Side-chain changes in a minibinder for a Methanobrevibacter MIP18 family-like protein

The target was a MIP18 family-like domain-containing protein from Methanobrevibacter, possibly a single domain of it, and the binder was an 82-residue miniprotein.

Target sequence: MSEDIVSDIRNAIYPVLDPHMGISVIDMGIVQSIDVNDGVADIVIKPTNPACMSITRVAVQVKELAGRVEGVDKVHVKIIEHAMADTLNEMINRD

Starting design: SYGTVMAMLIAKFLSKKSLREFIERNRSRLTDRDIDQVRQLIDIIDSGPGAVARMARVIAGMKTSLTMLLEEAIPEAWQRQQ

Predicted starting complex, target first:
Amino acid sequence: MSEDIVSDIRNAIYPVLDPHMGISVIDMGIVQSIDVNDGVADIVIKPTNPACMSITRVAVQVKELAGRVEGVDKVHVKIIEHAMADTLNEMINRD
Amino acid sequence: SYGTVMAMLIAKFLSKKSLREFIERNRSRLTDRDIDQVRQLIDIIDSGPGAVARMARVIAGMKTSLTMLLEEAIPEAWQRQQ
């Protein structure tokens, strides 16, 4: 597991803010884990409550910014502990 | 894109009727421009192939406060369909 790539991803997504609080999703604990294997970044995010649809915007921003990091070929974002997790994960990771 | 994801969610869970109800429910918090943009979605929704892409473009032009209000309508509609 490359600590340099994970750190680069964390730094790249740090500017993503929770739209309600205006605080970095990193500082809020919304980003639960970042793992990179063979150029595939697996990022797990957890909304502040199970009905929060702002997690959709966060997930898209995280996916886009993480994908710009050198060494990252593909980004998979997984939303956990959301009532609509299956639907959201399908739409966010499409294509 | 965020606009595409929101357009897919709206197309899947909302309707012309629910978007009209959204306007009425939120009228005190919506500017005239906000209402115009939602009416554009009403015109596009269920219009066939390409509707998602057209709605995504409208959504991309919306301010965050409007998109956050629209986001709130989706879980309610999803729950009713379960």
């Amino acid at each position: 597991m490359s600590e340099d790539i994970v750190s680069d991803i964390r730094n790249a997504i740090y500017p993503v803010l929770d739209p309600h609080m205006g605080i970095s999703v990193i500082d809020m604990g919304i980003v639960q884990s970042i793992d990179v294997n063979d150029g595939v970044a697996d990022i797990v995010i957890k909304p502040t409550n199970p009905a929060c649809m702002s997690i959709t915007r966060v997930a898209v921003q995280v996916k886009e910014l993480a994908g710009r990091v050198e060494g990252v070929d593909k980004v998979h974002v997984k939303i956990i502990e959301h009532a609509m997790a299956d639907t959201l994960n399908e739409m966010i990771n499409r294509d | 894109s965020y606009g595409t994801v929101m357009a897919m969610l709206i197309a899947k869970f909302l309707s012309k009727k629910s978007l009209r109800e959204f306007i009425e429910r939120n009228r005190s918090r919506l500017t005239d421009r906000d209402i115009d943009q939602v009416r554009q979605l009403i015109d596009i929704i269920d219009s066939g192939p390409g509707a998602v892409a057209r709605m995504a473009r409208v959504i991309a032009g919306m301010k965050t406060s409007l998109t956050m209000l629209l986001e709130e309508a989706i879980p309610e509609a999803w729950q009713r369909q379960q």

All structures, and all judgments of whether a change helped binding, were computed rather than measured.

The starting design, which served as the first lead, sat on the target through two helices. On binder helix 1, Y2 lay against target T56 and R57, while V5, M8, L9 and K12 gathered around target M91, and F13 covered target M84 and T87. On binder helix 5, T67 hydrogen-bonded to target R57, M68 touched target P19 and H20, and E71, I74, P75 and W78 spread over target M53, A83 and M84.

Predicted binding deteriorated sharply after changing I to G at binder position 74. The isoleucine had rested on target M53 and M84, whereas glycine made no steady contact, and neighboring contacts shifted. Glycine probably both removed hydrophobic cover and loosened helix 5.

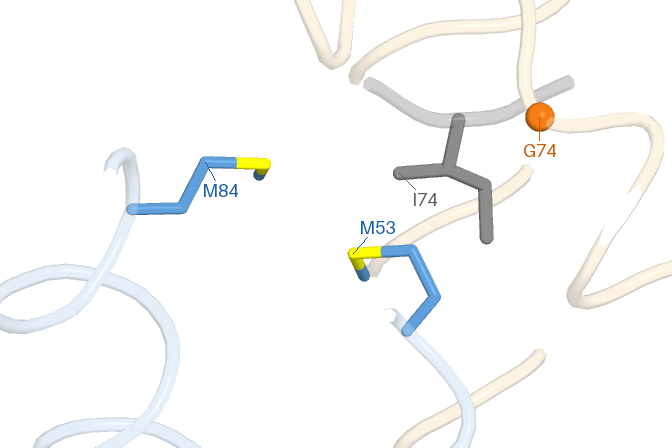
I to G at position 74 beside target M53 and M84, with the old side chain gray, the new one orange and target residues blue. The close-ups each come from a single predicted structure, whose polar contacts are dashed; the discussion ignores those that don't recur across predictions.

The variant with F to Q at position 13 was predicted to be a weaker binder than the current lead. Glutamine still reached target M84 but lost T87, suggesting that a flexible polar chain covered this patch less well than an aromatic ring.

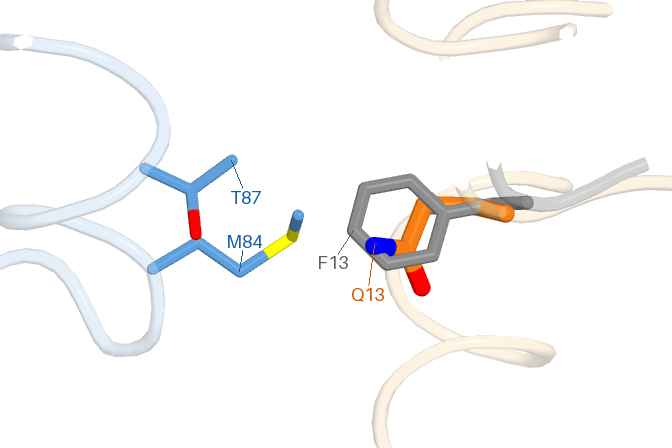
F to Q at position 13, with target M84 and T87.

The sequence containing L to P at position 9 bound more loosely in the model. Leucine had met target L88 and M91; proline kept L88 and traded M91 for M53 and T87, while binder M8 lost target R94. Proline lacks a backbone NH and may have distorted helix 1.

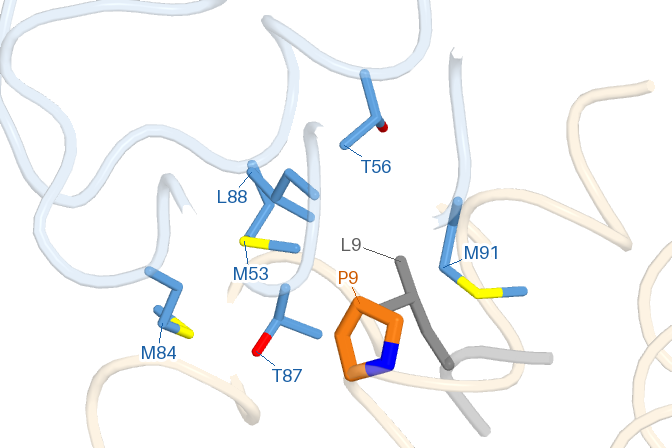
L to P at position 9, with target M53, T87, L88 and M91.

The model suggested that M to F at position 68 left affinity about where it was. The ring kept target P19 and exchanged H20 for R57, so one bulky nonpolar group seemed to serve as well as another. The change was not kept.

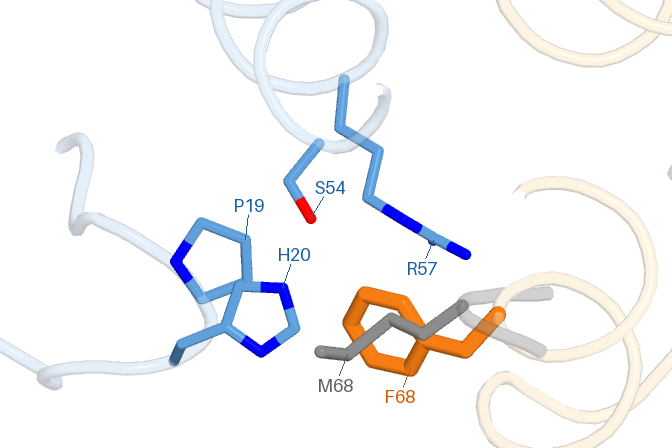
M to F at position 68, with target P19, H20 and R57.

Pairing F to D at position 13 with E to N at position 71 was predicted to be very unfavorable for binding. No reliable complex emerged. Replacing the ring on target M84 with a charge was plausibly costly, but its effect could not be separated from that of the asparagine.

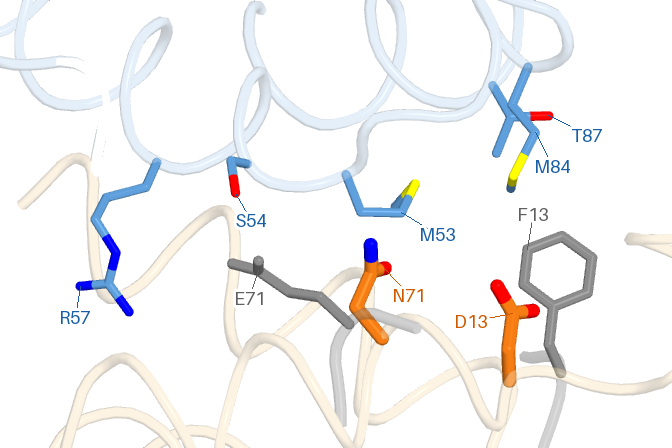
F to D at position 13 and E to N at position 71, overlaid on the earlier pose near target M53, M84 and T87.

Modelled binding fell steeply after T to V at position 64 and E to F at position 71, and the binder's placement became uncertain. T64 had only grazed target R57, while E71 had lain against target M53. A ring may have crowded that spot, though neither change was tried alone.

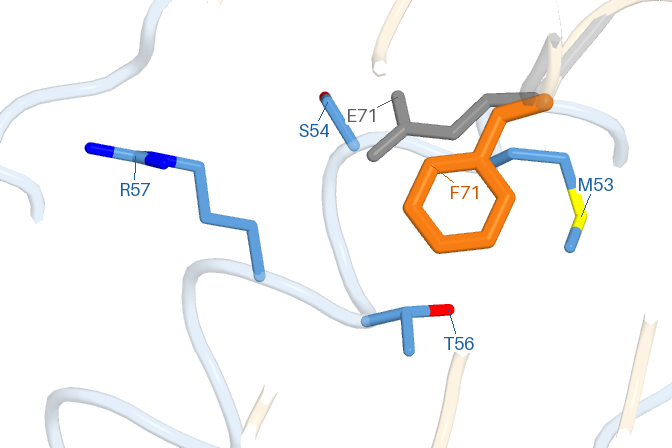
E to F at position 71, with target M53, S54 and R57.

Built from the current lead, the variant with L to R at position 9 and E to A at position 71 was a far weaker predicted binder. It found no dependable pose. Arginine would bring a charge against the nonpolar target L88 and M91, a likely penalty, although the alanine's share was unknown.

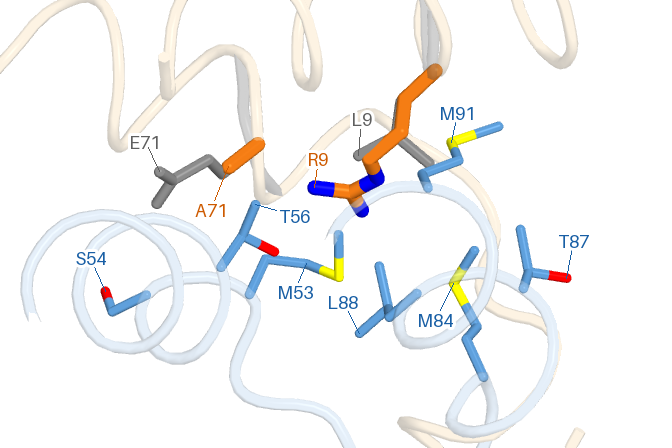
L to R at position 9 and E to A at position 71, overlaid on the earlier pose near target M53, L88 and M91.

With E to S at position 71, the sequence was predicted to bind more tightly, and it became the current lead. Serine kept the contact with target M53. Binder P75 gained target M84, while Y2 lost its hydrogen bond to target R57. A small, uncharged side chain may have let helix 5 settle more comfortably against the methionines.

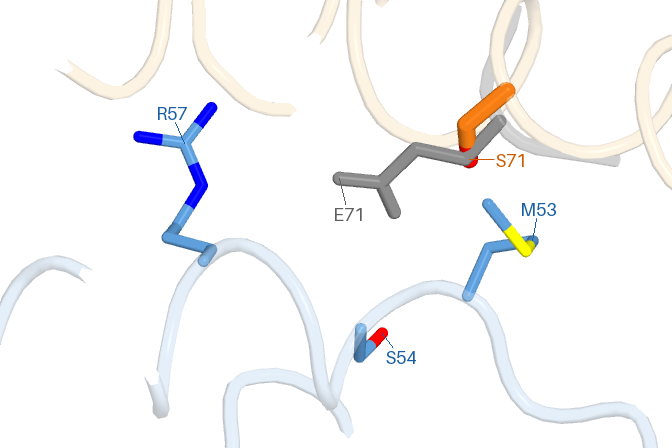
E to S at position 71, with target M53, S54 and R57.

The model put affinity much lower after L to M at position 9 and S to H at position 71. The binder could no longer be placed with confidence. Both changes altered shape at existing contacts, on target L88 and M91 and on target M53 respectively, so either could have been responsible.

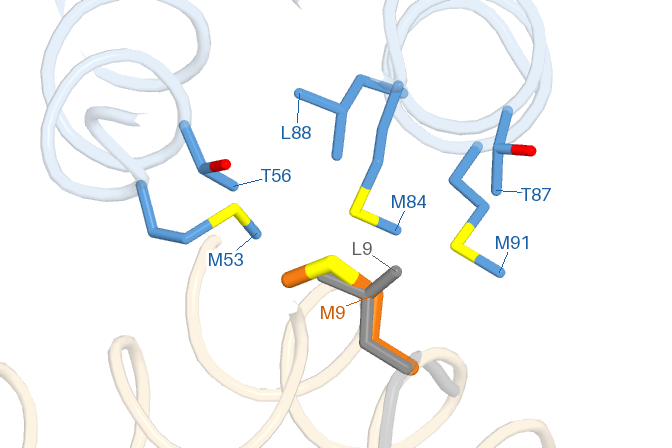
L to M at position 9, with target L88 and M91 among the surrounding residues.

Changing F to S at position 13 had a strongly unfavorable predicted effect. Serine held neither target M84 nor T87, and on helix 5, P75 lost target M84 and W78 lost target A83. Together with the milder setback from glutamine, this suggested that position 13 needed reach as well as nonpolar surface.

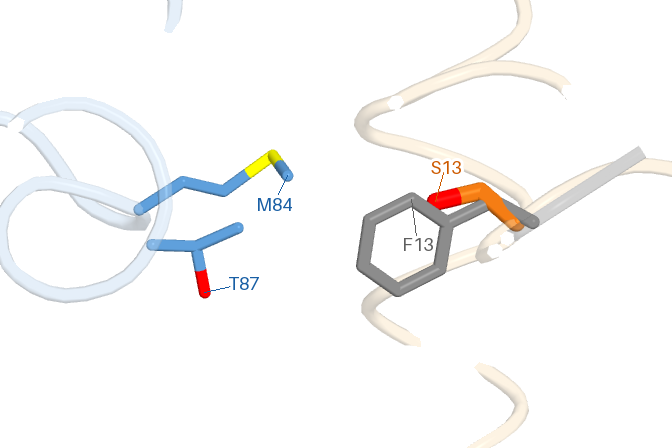
F to S at position 13, with target M84 and T87.

Computed binding deteriorated greatly after L to F at position 9 and P to I at position 75. The earlier contacts, leucine on target L88 and M91 and proline on target M53 and M84, gave way to an uncertain pose. Both replacements were hydrophobic, so poor fit seemed the likelier cause, at one site or both.

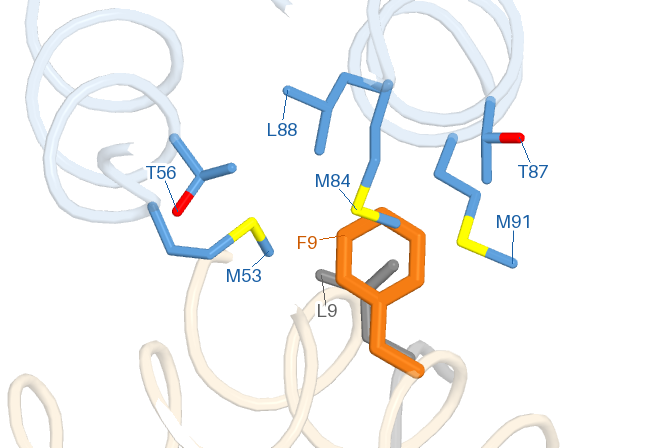
L to F at position 9, with target M53, L88 and M91.

The variant with M to R at position 8 was the stronger predicted binder and took over as the current lead. Like methionine, arginine lay along target M91 and R94, but it added a hydrogen bond to the M91 backbone. Binder V5 also gained target V60. The new bond apparently outweighed any repulsion from the nearby positive charge of R94.

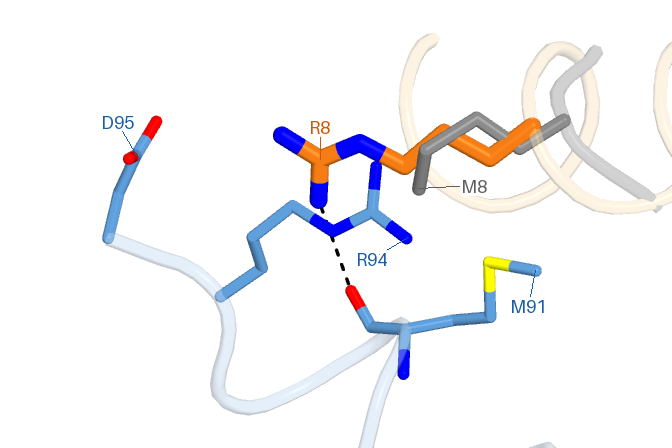
M to R at position 8, with target M91, R94 and D95.

The sequence carrying R to K at position 8 and I to F at position 74 was expected to bind far more loosely. It gave no trustworthy pose. Lysine might not have reproduced the hydrogen bond to target M91, or the ring might have crowded target M53 and M84.

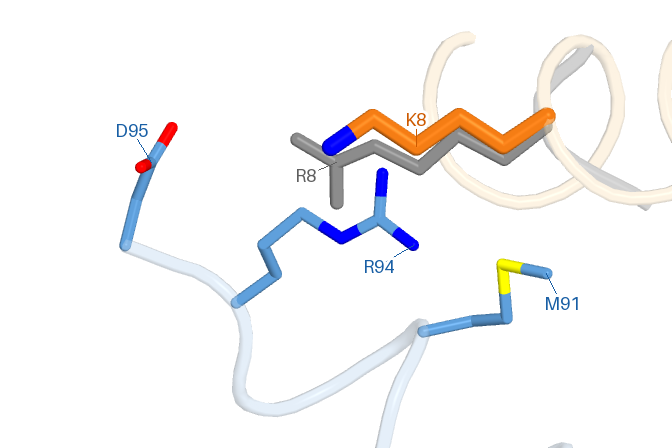
R to K at position 8, overlaid on the earlier pose near target M91, R94 and D95.

The model suggested that L to N at position 9 with S to I at position 71 left affinity far lower than before. The binding arrangement was unresolved. The pair put a polar amide at the contact with target L88 and M91 and a branched chain beside target M53, both plausible liabilities.

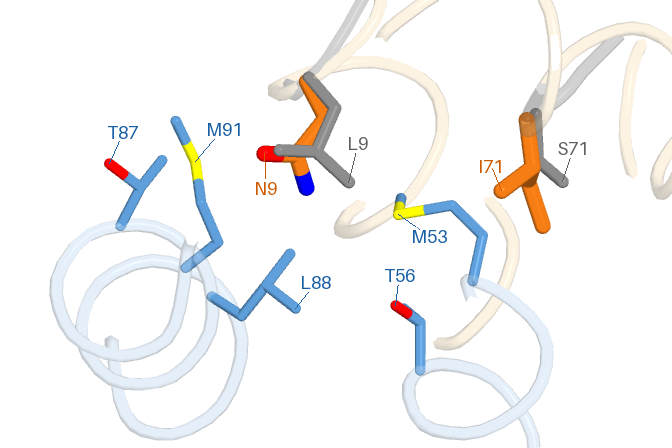
L to N at position 9 and S to I at position 71, overlaid on the earlier pose near target M53, L88 and M91.

On its own, L to Y at position 9 was predicted to be highly unfavorable, leaving no well-defined complex. Tyrosine was probably too large, and too polar at its tip, for the space leucine filled against target L88 and M91.

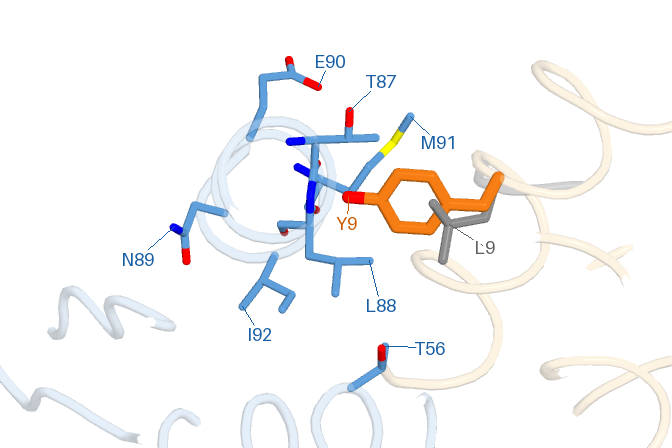
L to Y at position 9, overlaid on the earlier pose near target T87, L88, M91 and I92.

Predicted binding dropped sharply after S to Y at position 1 and L to N at position 9, again without a settled pose. S1, in the terminal loop, had only brushed target V60 and E64. Losing the leucine was the more likely cause, although that was not isolated here.

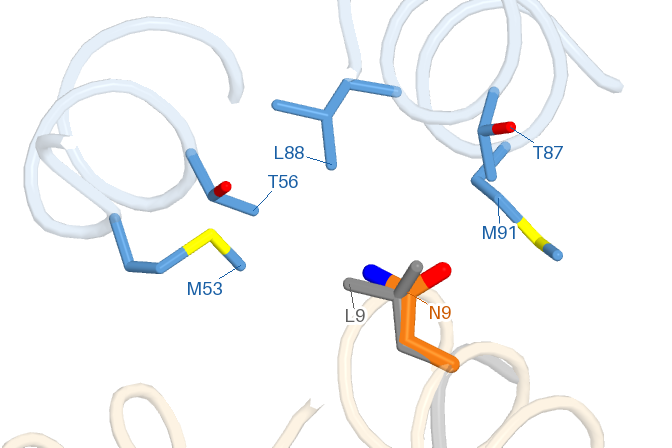
L to N at position 9, overlaid on the earlier pose near target L88 and M91.

The variant with V to P at position 5 was a much weaker binder in the model, which could not position it reliably. Valine had nestled among target T56, V60, M91 and I92. Proline presumably fitted this hollow poorly and may have disturbed helix 1.

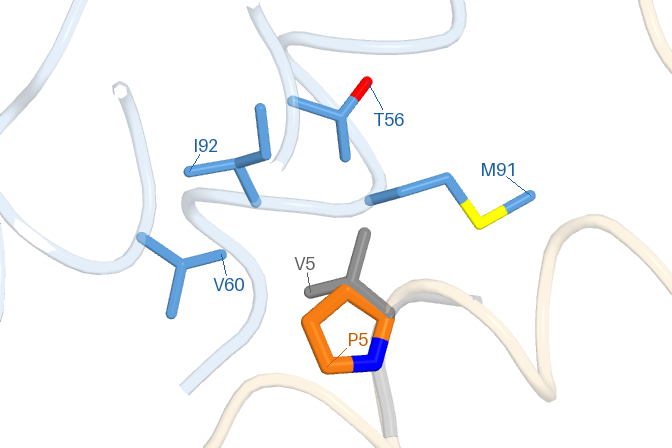
V to P at position 5, overlaid on the earlier pose near target T56, V60, M91 and I92.

The sequence with K to E at position 12 and P to F at position 75 was predicted to bind more tightly and became the current lead. Glutamate touched target M91 as lysine had. Phenylalanine kept target M53 and M84 and extended to A51, H82 and A83, while binder I74 lost both methionines, M68 lost target P19 and Y2 gained target V60. The ring's broader coverage and the removal of a helical proline were plausible explanations, but the gain belonged to the pair.

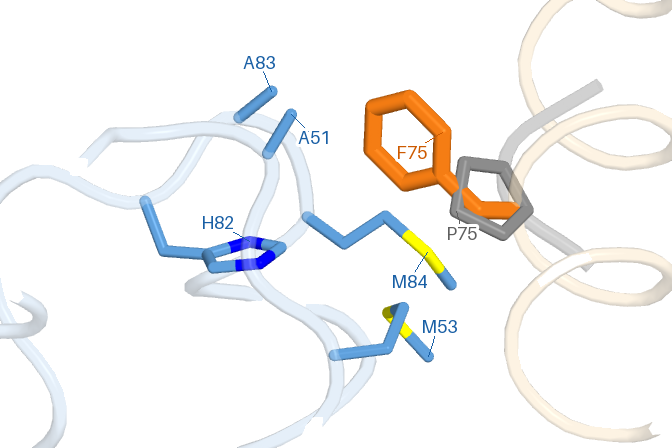
P to F at position 75, with target A51, M53, H82, A83 and M84.

That variant was the best overall, with a confidently modelled interface and far better predicted binding than the start. It carried M to R at position 8, K to E at 12, E to S at 71 and P to F at 75.

Final design: SYGTVMARLIAEFLSKKSLREFIERNRSRLTDRDIDQVRQLIDIIDSGPGAVARMARVIAGMKTSLTMLLSEAIFEAWQRQQ

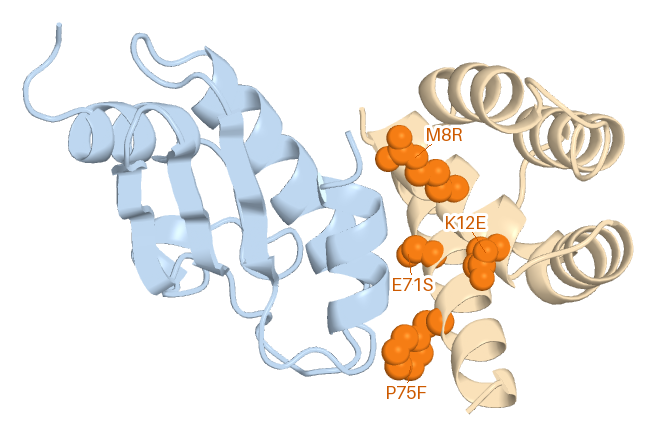
The final complex, with the target pale blue, the binder pale orange and side chains that differ from the start as orange spheres.

Overall, the predictions favored close nonpolar packing around target M53, M84 and M91. On binder helix 1, that meant a compact valine at position 5, leucine at 9 against target L88 and M91, and an aromatic ring at 13 over target M84 and T87. At position 8 they favored arginine, long enough to pack and to hydrogen-bond to the target M91 backbone. On helix 5 they favored a small serine at 71 and, in company with E12, phenylalanine at 75. Position 68 accepted methionine or phenylalanine, and Y2, T67 and W78 stayed in contact but were never varied.

The predictions argued against proline at positions 5 and 9, tyrosine at 9 and polar replacements at 13. They also disfavored glycine at 74, at least before F75 took over that residue's contacts. Every variant that gave up L9 fared worse, as did those with bulky replacements at 71, though the latter always came with a second change.